Engineer: The target is small ribosomal subunit protein bS6: MTQQPYYETMYILRPDIPEEEVESHVTKYRDILTEAGAEVLDNQMRGKRRLAYPIAKHKEGIYVQLSHNGDGQQVGVIEKAMRLSEDVIRYLTVKQEGPLPAPRVAPGTEAPAEPEAAAPA

The starting design is a 92-residue minibinder: SRAEQRQVLMDLLMDVKMGLGVPPSEWREVPRMVSDHIERYVRENARVLQAGGHPVDVGRLRRLIRRVREARSYREYLRRLRELRRFLRASQ

A model of the two together, with the target as the first chain:
């Protein structure tokens, strides 16, 4: 049986953007997806990396990937928002067949440990 | 570590997505940049990819990248790039 498909939207921010503005974009696009009725499954920030080819003379960019599920109408909404941003130099959405990616926990942001499993034997 | 390996695989998948976005008008030069970039990143991270209990077959990975580089049409480039993507996803 094929697993339920989902969408992966990758966007790249210009490399000289302040960290606070990166977080602002992350929050904005997540909220846009949620307001459009989509479910945000994962959000992966990769930091600044070399681009596979130059875009607007930039050789580096800040990569962010959103995995989301919905009826597909949310794709046009989020891509329109990204197209209007002066800070987004590239975006691409790919429809994926499952399985969904494993959840990641960023360092220092882990969920609290469950009480009954805290004491090893 | 497996965490470092998964990060390298995710980076490669993002680079592949960059390649999938190349328009037909840029087919002759940009795809070569894409494949060379991905090959370089694999070469730089070969130890991480091959380490541990889930070693990636870097030989096969490099052959898939070479096939992308050697595509003779835009359609063939995209097909071979999707094959590379499937291999990388299966390695996660």
């Amino acid at each position: 049986m094929t697993q339920q498909p989902y969408y992966e939207t990758m966007y790249i921010l210009r490399p000289d953007i302040p960290e606070e503005e990166v977080e602002s974009h992350v929050t904005k696009y997540r909220d846009i997806l949620t307001e459009a009725g989509a479910e945000v499954l994962d959000n992966q920030m990769r930091g600044k990396r070399r681009l596979a080819y130059p875009i607007a003379k930039h050789k580096e960019g800040i990569y962010v990937q959103l995995s989301h599920n919905g009826d597909g109408q949310q794709v046009g909404v989020i891509e329109k928002a990204m197209r209007l941003s002066e800070d987004v130099i590239r975006y691409l959405t790919v429809k994926q067949e499952g399985p969904l990616p494993a959840p990641r926990v960023a360092p220092g942001t882990e969920a609290p440990a469950e009480p009954e499993a805290a004491a090893p034997a | 570590s497996r965490a470092e390996q998964r990060q390298v695989l995710m980076d490669l998948l993002m680079d592949v997505k960059m390649g999938l976005g190349v328009p037909p008008s840029e087919w002759r030069e940009v795809p070569r940049m894409v494949s060379d970039h991905i090959e370089r990143y694999v070469r730089e991270n070969a130890r991480v990819l091959q380490a541990g209990g889930h070693p990636v077959d870097v030989g096969r990975l490099r052959r898939l990248i070479r096939r992308v580089r050697e595509a003779r049409s835009y359609r063939e480039y995209l097909r071979r790039l999707r094959e590379l993507r499937r291999f990388l996803r299966a390695s996660q």

Where does it sit?

Analyst: It lies across the target's strands and the loop from L51 to I55. On binder helix 1, D11 and D15 form salt bridges with target R49, M14 rests on the strands, and M18 reaches the loop. Helix 2 meets target Y53, while arginines on helix 4 pair with target E8. All structures and binding changes here are computed predictions, with no measurement to confirm them.

Engineer: Should I expect D15H in the binder to leave binding intact, or change it?

Analyst: Change it, much for the worse, according to the prediction. D15 pairs with target R49, and a mostly neutral histidine would probably give up that attraction. The mutant cannot be placed reliably on the target, so its contacts are uncertain. The starting design remains the current lead.

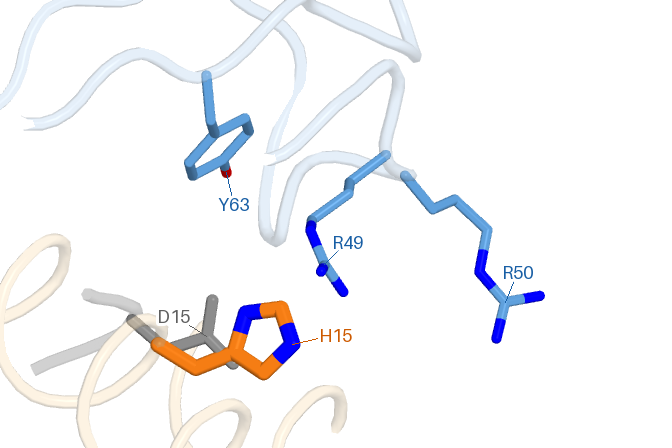
D15H, with the old side chain in gray, the new one in orange, and target R49, R50 and Y63 in blue. Here and below, any dashes link polar atoms that lie close in one sampled model; some don't hold up in repeat predictions, and the text doesn't count them.

Engineer: Label V30A as a gain, a loss or neutral for binding.

Analyst: A predicted loss. V30 on helix 2 rests against target Y53, whereas alanine finds no lasting contact here. Binder V34 also leaves that ring, and binder R85 loses its salt bridge to target E8, so the disturbance seems to spread beyond the shortened side chain. The current lead keeps valine.

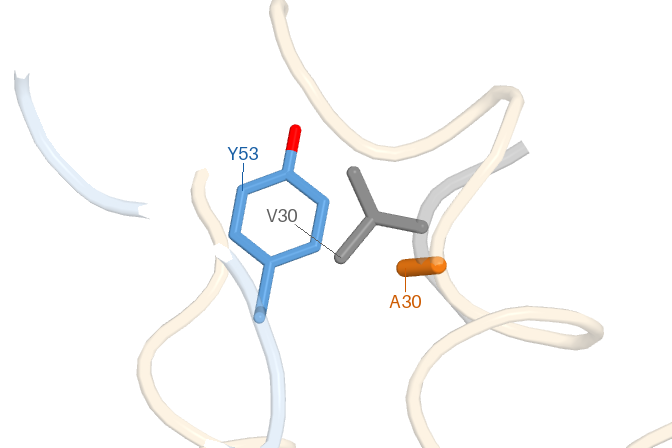
V30A beside target Y53.

Engineer: What verdict would you give D15E?

Analyst: Strongly unfavourable; predicted binding falls sharply. Glutamate keeps the charge but only grazes target R49 and Y63, without the salt bridge. Binder E26 gains bonds to target Y53 and R90, while binder Q7 and K17 lose contacts on the strands. The longer side chain apparently misplaces the charge in this pose, and D15 stays.

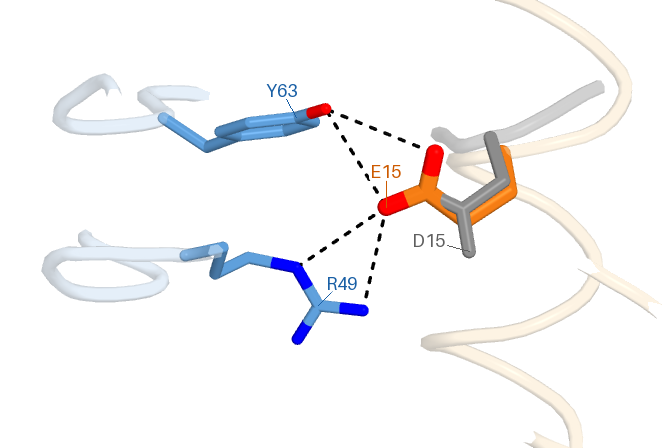
D15E with target R49 and Y63.

Engineer: Is complex formation favoured or disfavoured by D11W?

Analyst: Favoured, in the model. The aspartate's salt bridge to target R49 gives way to a tryptophan lying against target M10, R46, R49 and Y63. The binder shifts: its Q7 hydrogen-bonds to target Q65, and its M10 meets target E8 and M10. Binder M14 leaves target R46 and Y63, and binder D15 loses its salt bridge too. Covering this patch with a broad ring plausibly outweighs the lost charge pairs. This mutant becomes the current lead.

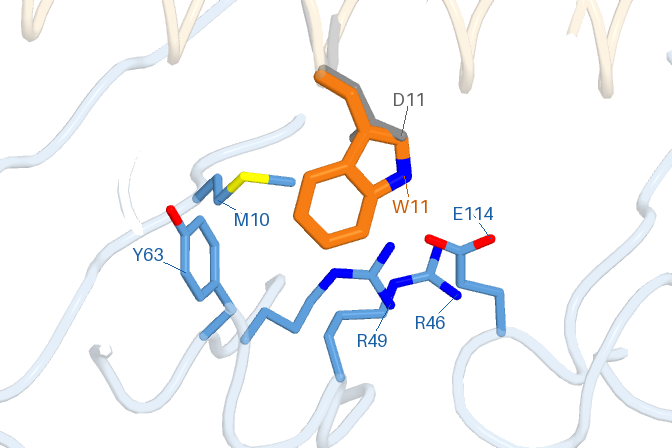
D11W, with the old binder laid onto the new pose, near target M10, R46, R49 and Y63.

Engineer: Would M18Y be preferred over the current lead for engaging the target?

Analyst: No, the current lead is predicted to bind far better. M18 fits among target I12, L51, A52, I55 and R90, with a backbone hydrogen bond to Y53. Tyrosine bonds to the backbone of Y53 but loses I12 and L51, and binder V22 comes off target Y53. A rigid ring may fit poorly where methionine can bend.

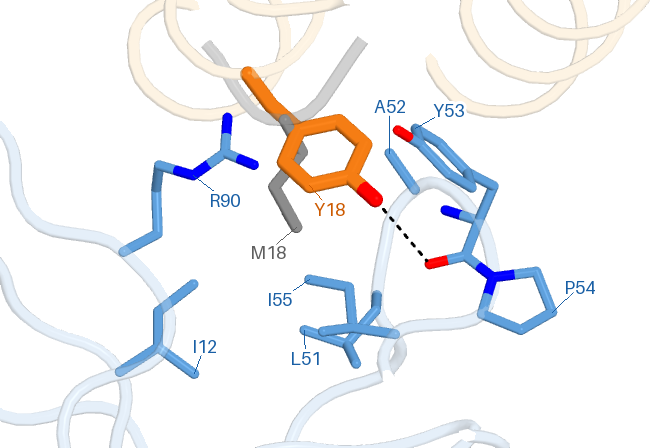
M18Y among target I12, the L51 to I55 loop and R90.

Engineer: Should the G21Q mutant bind worse than the current lead?

Analyst: No, it is expected to bind about the same. G21 on helix 1 hardly reaches the target, while glutamine lies against target R90 and hydrogen-bonds to it. Binder K17 gains contact with target Y91 and L92, but binder W11 leaves target Y63 and binder Q92 leaves target V94. These changes may cancel, and the edit is not kept.

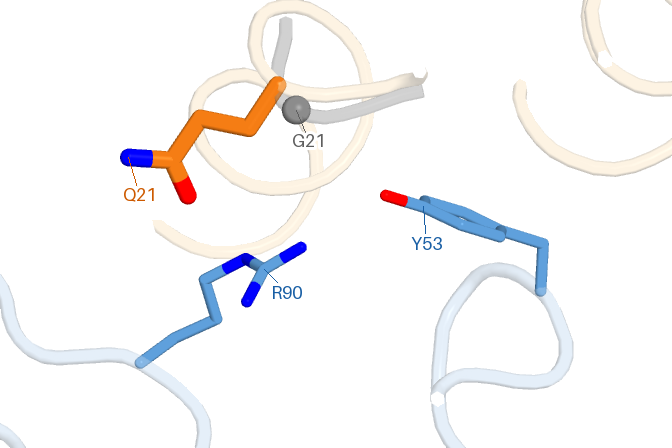
G21Q near target Y53 and R90.

Engineer: Does W11S leave binding intact, or change it?

Analyst: It changes predicted binding for the worse. Serine only brushes target M10 and R49, where tryptophan covers the patch out to R46 and Y63. Binder Q7 also switches its hydrogen bond from target Q65 to Q44. This supports the idea that the ring itself helps, beyond any effect of removing aspartate. W11 stays.

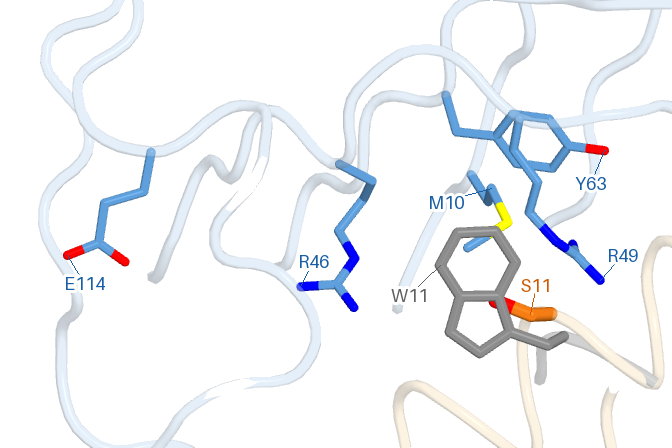
W11S facing target M10, R46, R49 and Y63.

Engineer: Is M18I a gain, a loss or neutral?

Analyst: A computed gain. Isoleucine sits against target L51, Y53 and I55, giving up methionine's reach to I12 and R90. Binder E26 now touches target Y53 and hydrogen-bonds to it. A compact, branched side chain may match this loop better and has less flexibility to lose on binding. The current lead is now D11W/M18I.

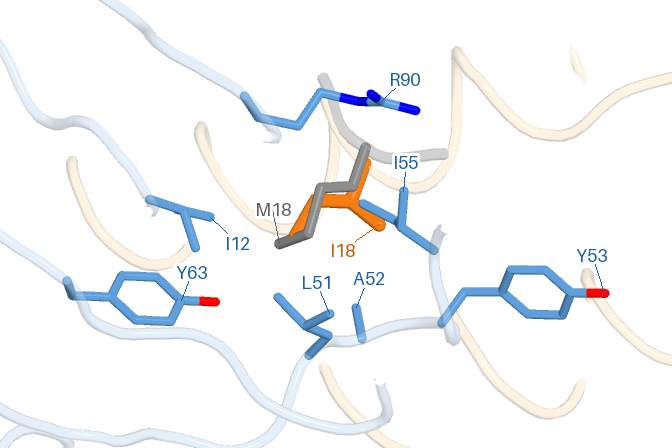
M18I with target I12, L51, A52, Y53, I55 and R90.

Engineer: What is the verdict on I18F?

Analyst: Very unfavourable; modelled binding drops a long way. Phenylalanine keeps isoleucine's partners and adds target I12, A52, I89 and R90, but binder E26 loses its hold on target Y53. Together with the tyrosine result, this suggests that an aromatic ring is too bulky here, however much of the target it touches. I18 stays.

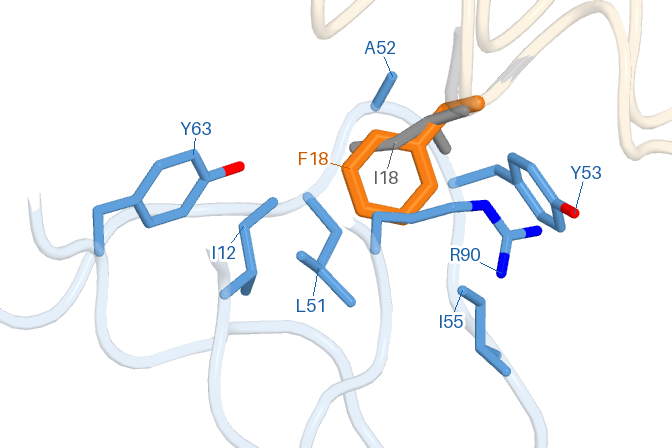
I18F amid target I12, L51, A52, Y53, I55 and R90.

Engineer: Does V34F favour or disfavour the complex?

Analyst: It is predicted to disfavour it. V34 on helix 2 lies at the fringe of target A52 and Y53. Phenylalanine settles onto A52, but binder M33 loses target Y53 and binder H37 loses target R50. The ring may prop its neighbours away from the loop, and the edit is dropped.

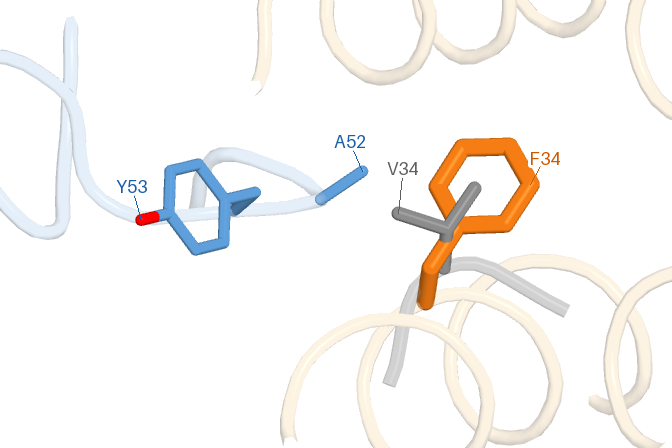
V34F next to target A52 and Y53.

Engineer: Would you prefer E26F to the current lead?

Analyst: No; neither is predicted to bind better. E26, in a binder loop, contacts and hydrogen-bonds to target Y53, whereas phenylalanine only skims it. Binder P23 comes against that tyrosine instead, which may compensate. E26 stays, though its hydrogen bond appears replaceable.

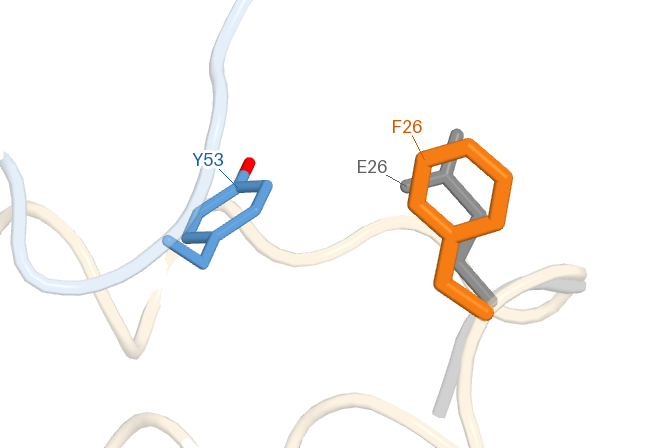
E26F alongside target Y53.

Engineer: Should Y41F bind worse than the current lead?

Analyst: No, about the same in the prediction. Either ring at this helix 2 position makes only glancing contact with target R49, so the hydroxyl seems to contribute little. Binder M33 picks up target P54 without evident benefit, and the current lead is unchanged.

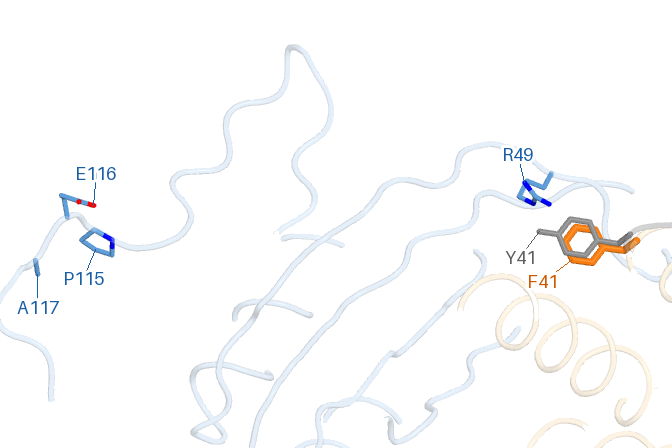
Y41F with target R49, P115, E116 and A117.

Engineer: Should I expect Y41A to leave binding intact, or change it?

Analyst: Leave it intact, as modelled. Alanine gives up tyrosine's faint contact with target R49. Binder M33 again gains target P54, while binder W11 loses target R46. The whole ring appears dispensable for the interface, but removing it brings no advantage, so Y41 stays.

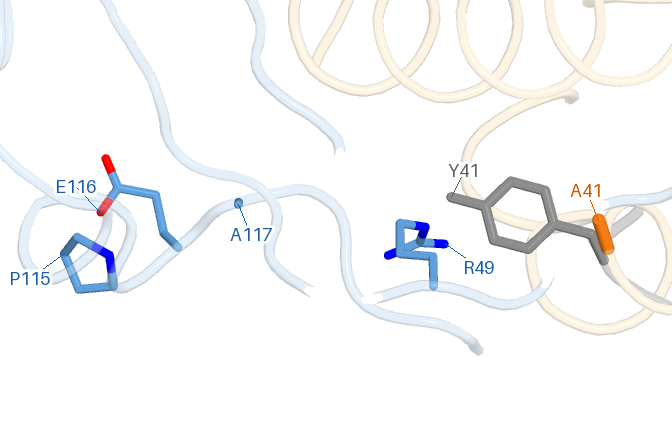
Y41A with target R49 and P115 to A117.

Engineer: How would you label Q92M: gain, loss or neutral?

Analyst: Neutral for predicted binding. Q92, the binder's last residue, leans on target V94 and hydrogen-bonds to target Q96. Methionine keeps only the V94 contact. A hydrogen bond at a chain end may be worth little when water can replace it. The edit is not carried forward.

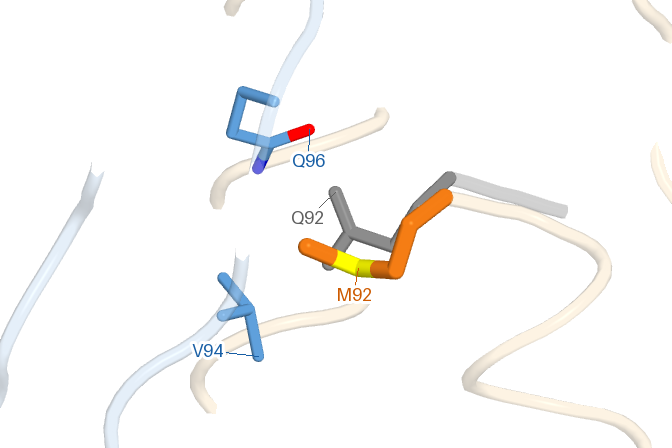
Q92M beside target V94 and Q96.

Engineer: What verdict does K17M get?

Analyst: Unfavourable; computed binding goes down. In the current lead, K17 on helix 1 runs along target Y91 and L92 and hydrogen-bonds to the backbone of Y91. Methionine retains only L92. It has a similar shape but no amino group to donate that bond, which probably explains the loss. K17 stays.

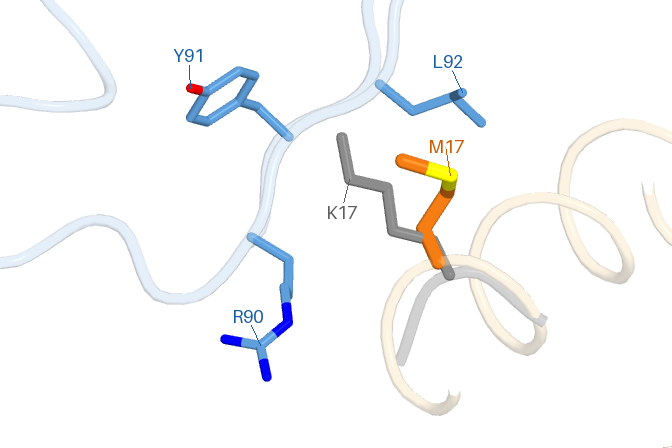
K17M near target R90, Y91 and L92.

Engineer: With D11W/M18I in place, is complex formation favoured or disfavoured by V30A?

Analyst: Favoured, the prediction says. Here alanine keeps valine's contact with target Y53. Binder V34 joins it on that ring, binder M33 reaches target P54, and binder E26 trades its packing against Y53 for a backbone hydrogen bond. The smaller residue may let helix 2 settle closer in this pose, whereas in the starting design it loses touch with Y53. The current lead becomes D11W/M18I/V30A.

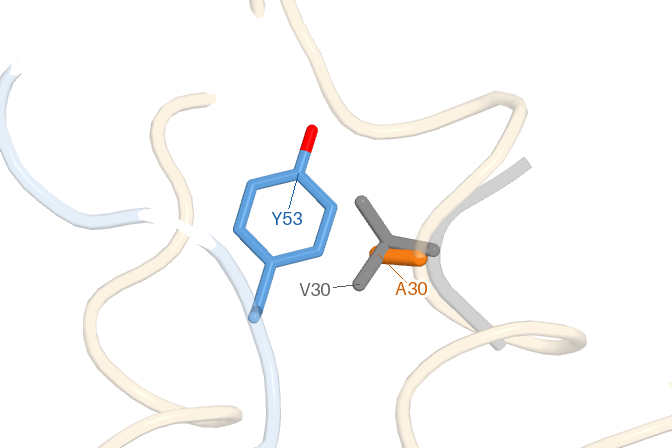
V30A shown with target Y53.

Engineer: Would R6I be preferred over that design?

Analyst: No; their expected binding is about equal. R6, early in helix 1, lies against target Q96 and hydrogen-bonds to the backbone of target E97. Isoleucine loses the bond and scarcely reaches Q96, suggesting that these peripheral contacts add little. R6 stays.

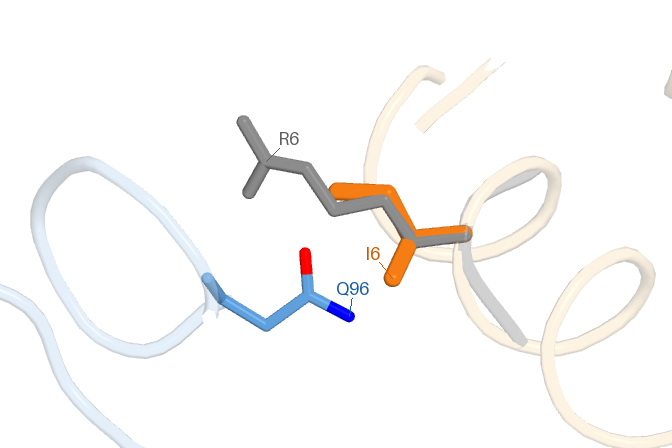
R6I near target Q96, with the old binder laid onto the new pose.

Engineer: Should R6Y bind worse than the current lead?

Analyst: No, its modelled binding is about the same. Tyrosine also lacks arginine's bond to target E97 and only brushes target Q96. Binder A3 gains contact with target P101, while binder Q92 loses its hydrogen bond to Q96. The position seems tolerant of quite different side chains, and the edit is not kept.

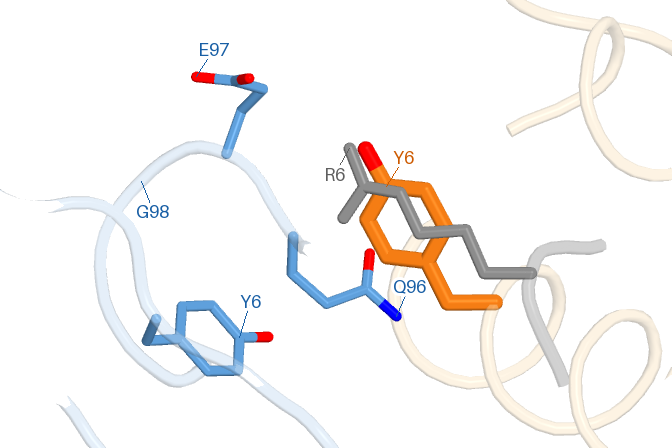
Binder edit R6Y with the target's Y6, Q96, E97 and G98.

Engineer: Which design ranks best overall?

Analyst: D11W/M18I/V30A, which is predicted to bind far better than the start and has a confidently modelled interface. Its sequence is: SRAEQRQVLMWLLMDVKIGLGVPPSEWREAPRMVSDHIERYVRENARVLQAGGHPVDVGRLRRLIRRVREARSYREYLRRLRELRRFLRASQ

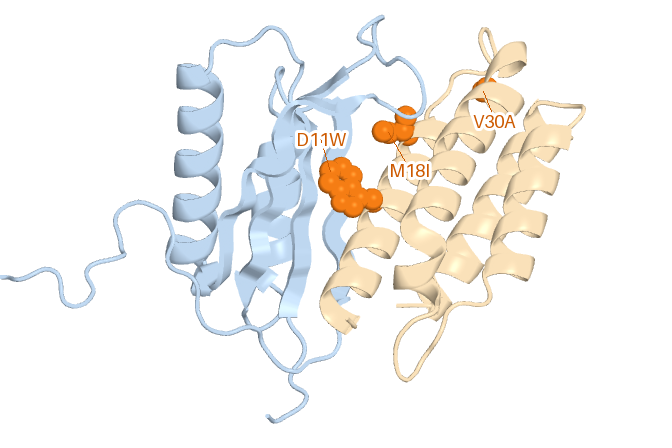
The whole final complex, with the target in pale blue, the binder in pale orange, and the side chains changed by D11W/M18I/V30A as orange spheres.

Engineer: What does this target want from a binder?

Analyst: On the strands, the predictions favour a broad ring at binder position 11, covering target M10, R46, R49 and Y63, and a lysine at 17 that can bond to the backbone of target Y91. Binder M10 and M14 add nonpolar contact there, though no mutant tests them. At the loop around target Y53, the predictions favour a compact aliphatic residue at 18, valine over phenylalanine at 34, and alanine at 30 once W11 and I18 are present. Binder positions 6, 21, 26, 41 and 92 tolerate the edits tried.

They argue against aromatic rings at 18, a small polar residue at 11, and loss of the hydrogen-bond donor at 17. They also favour keeping aspartate at 15, at least in the pose where it pairs with target R49.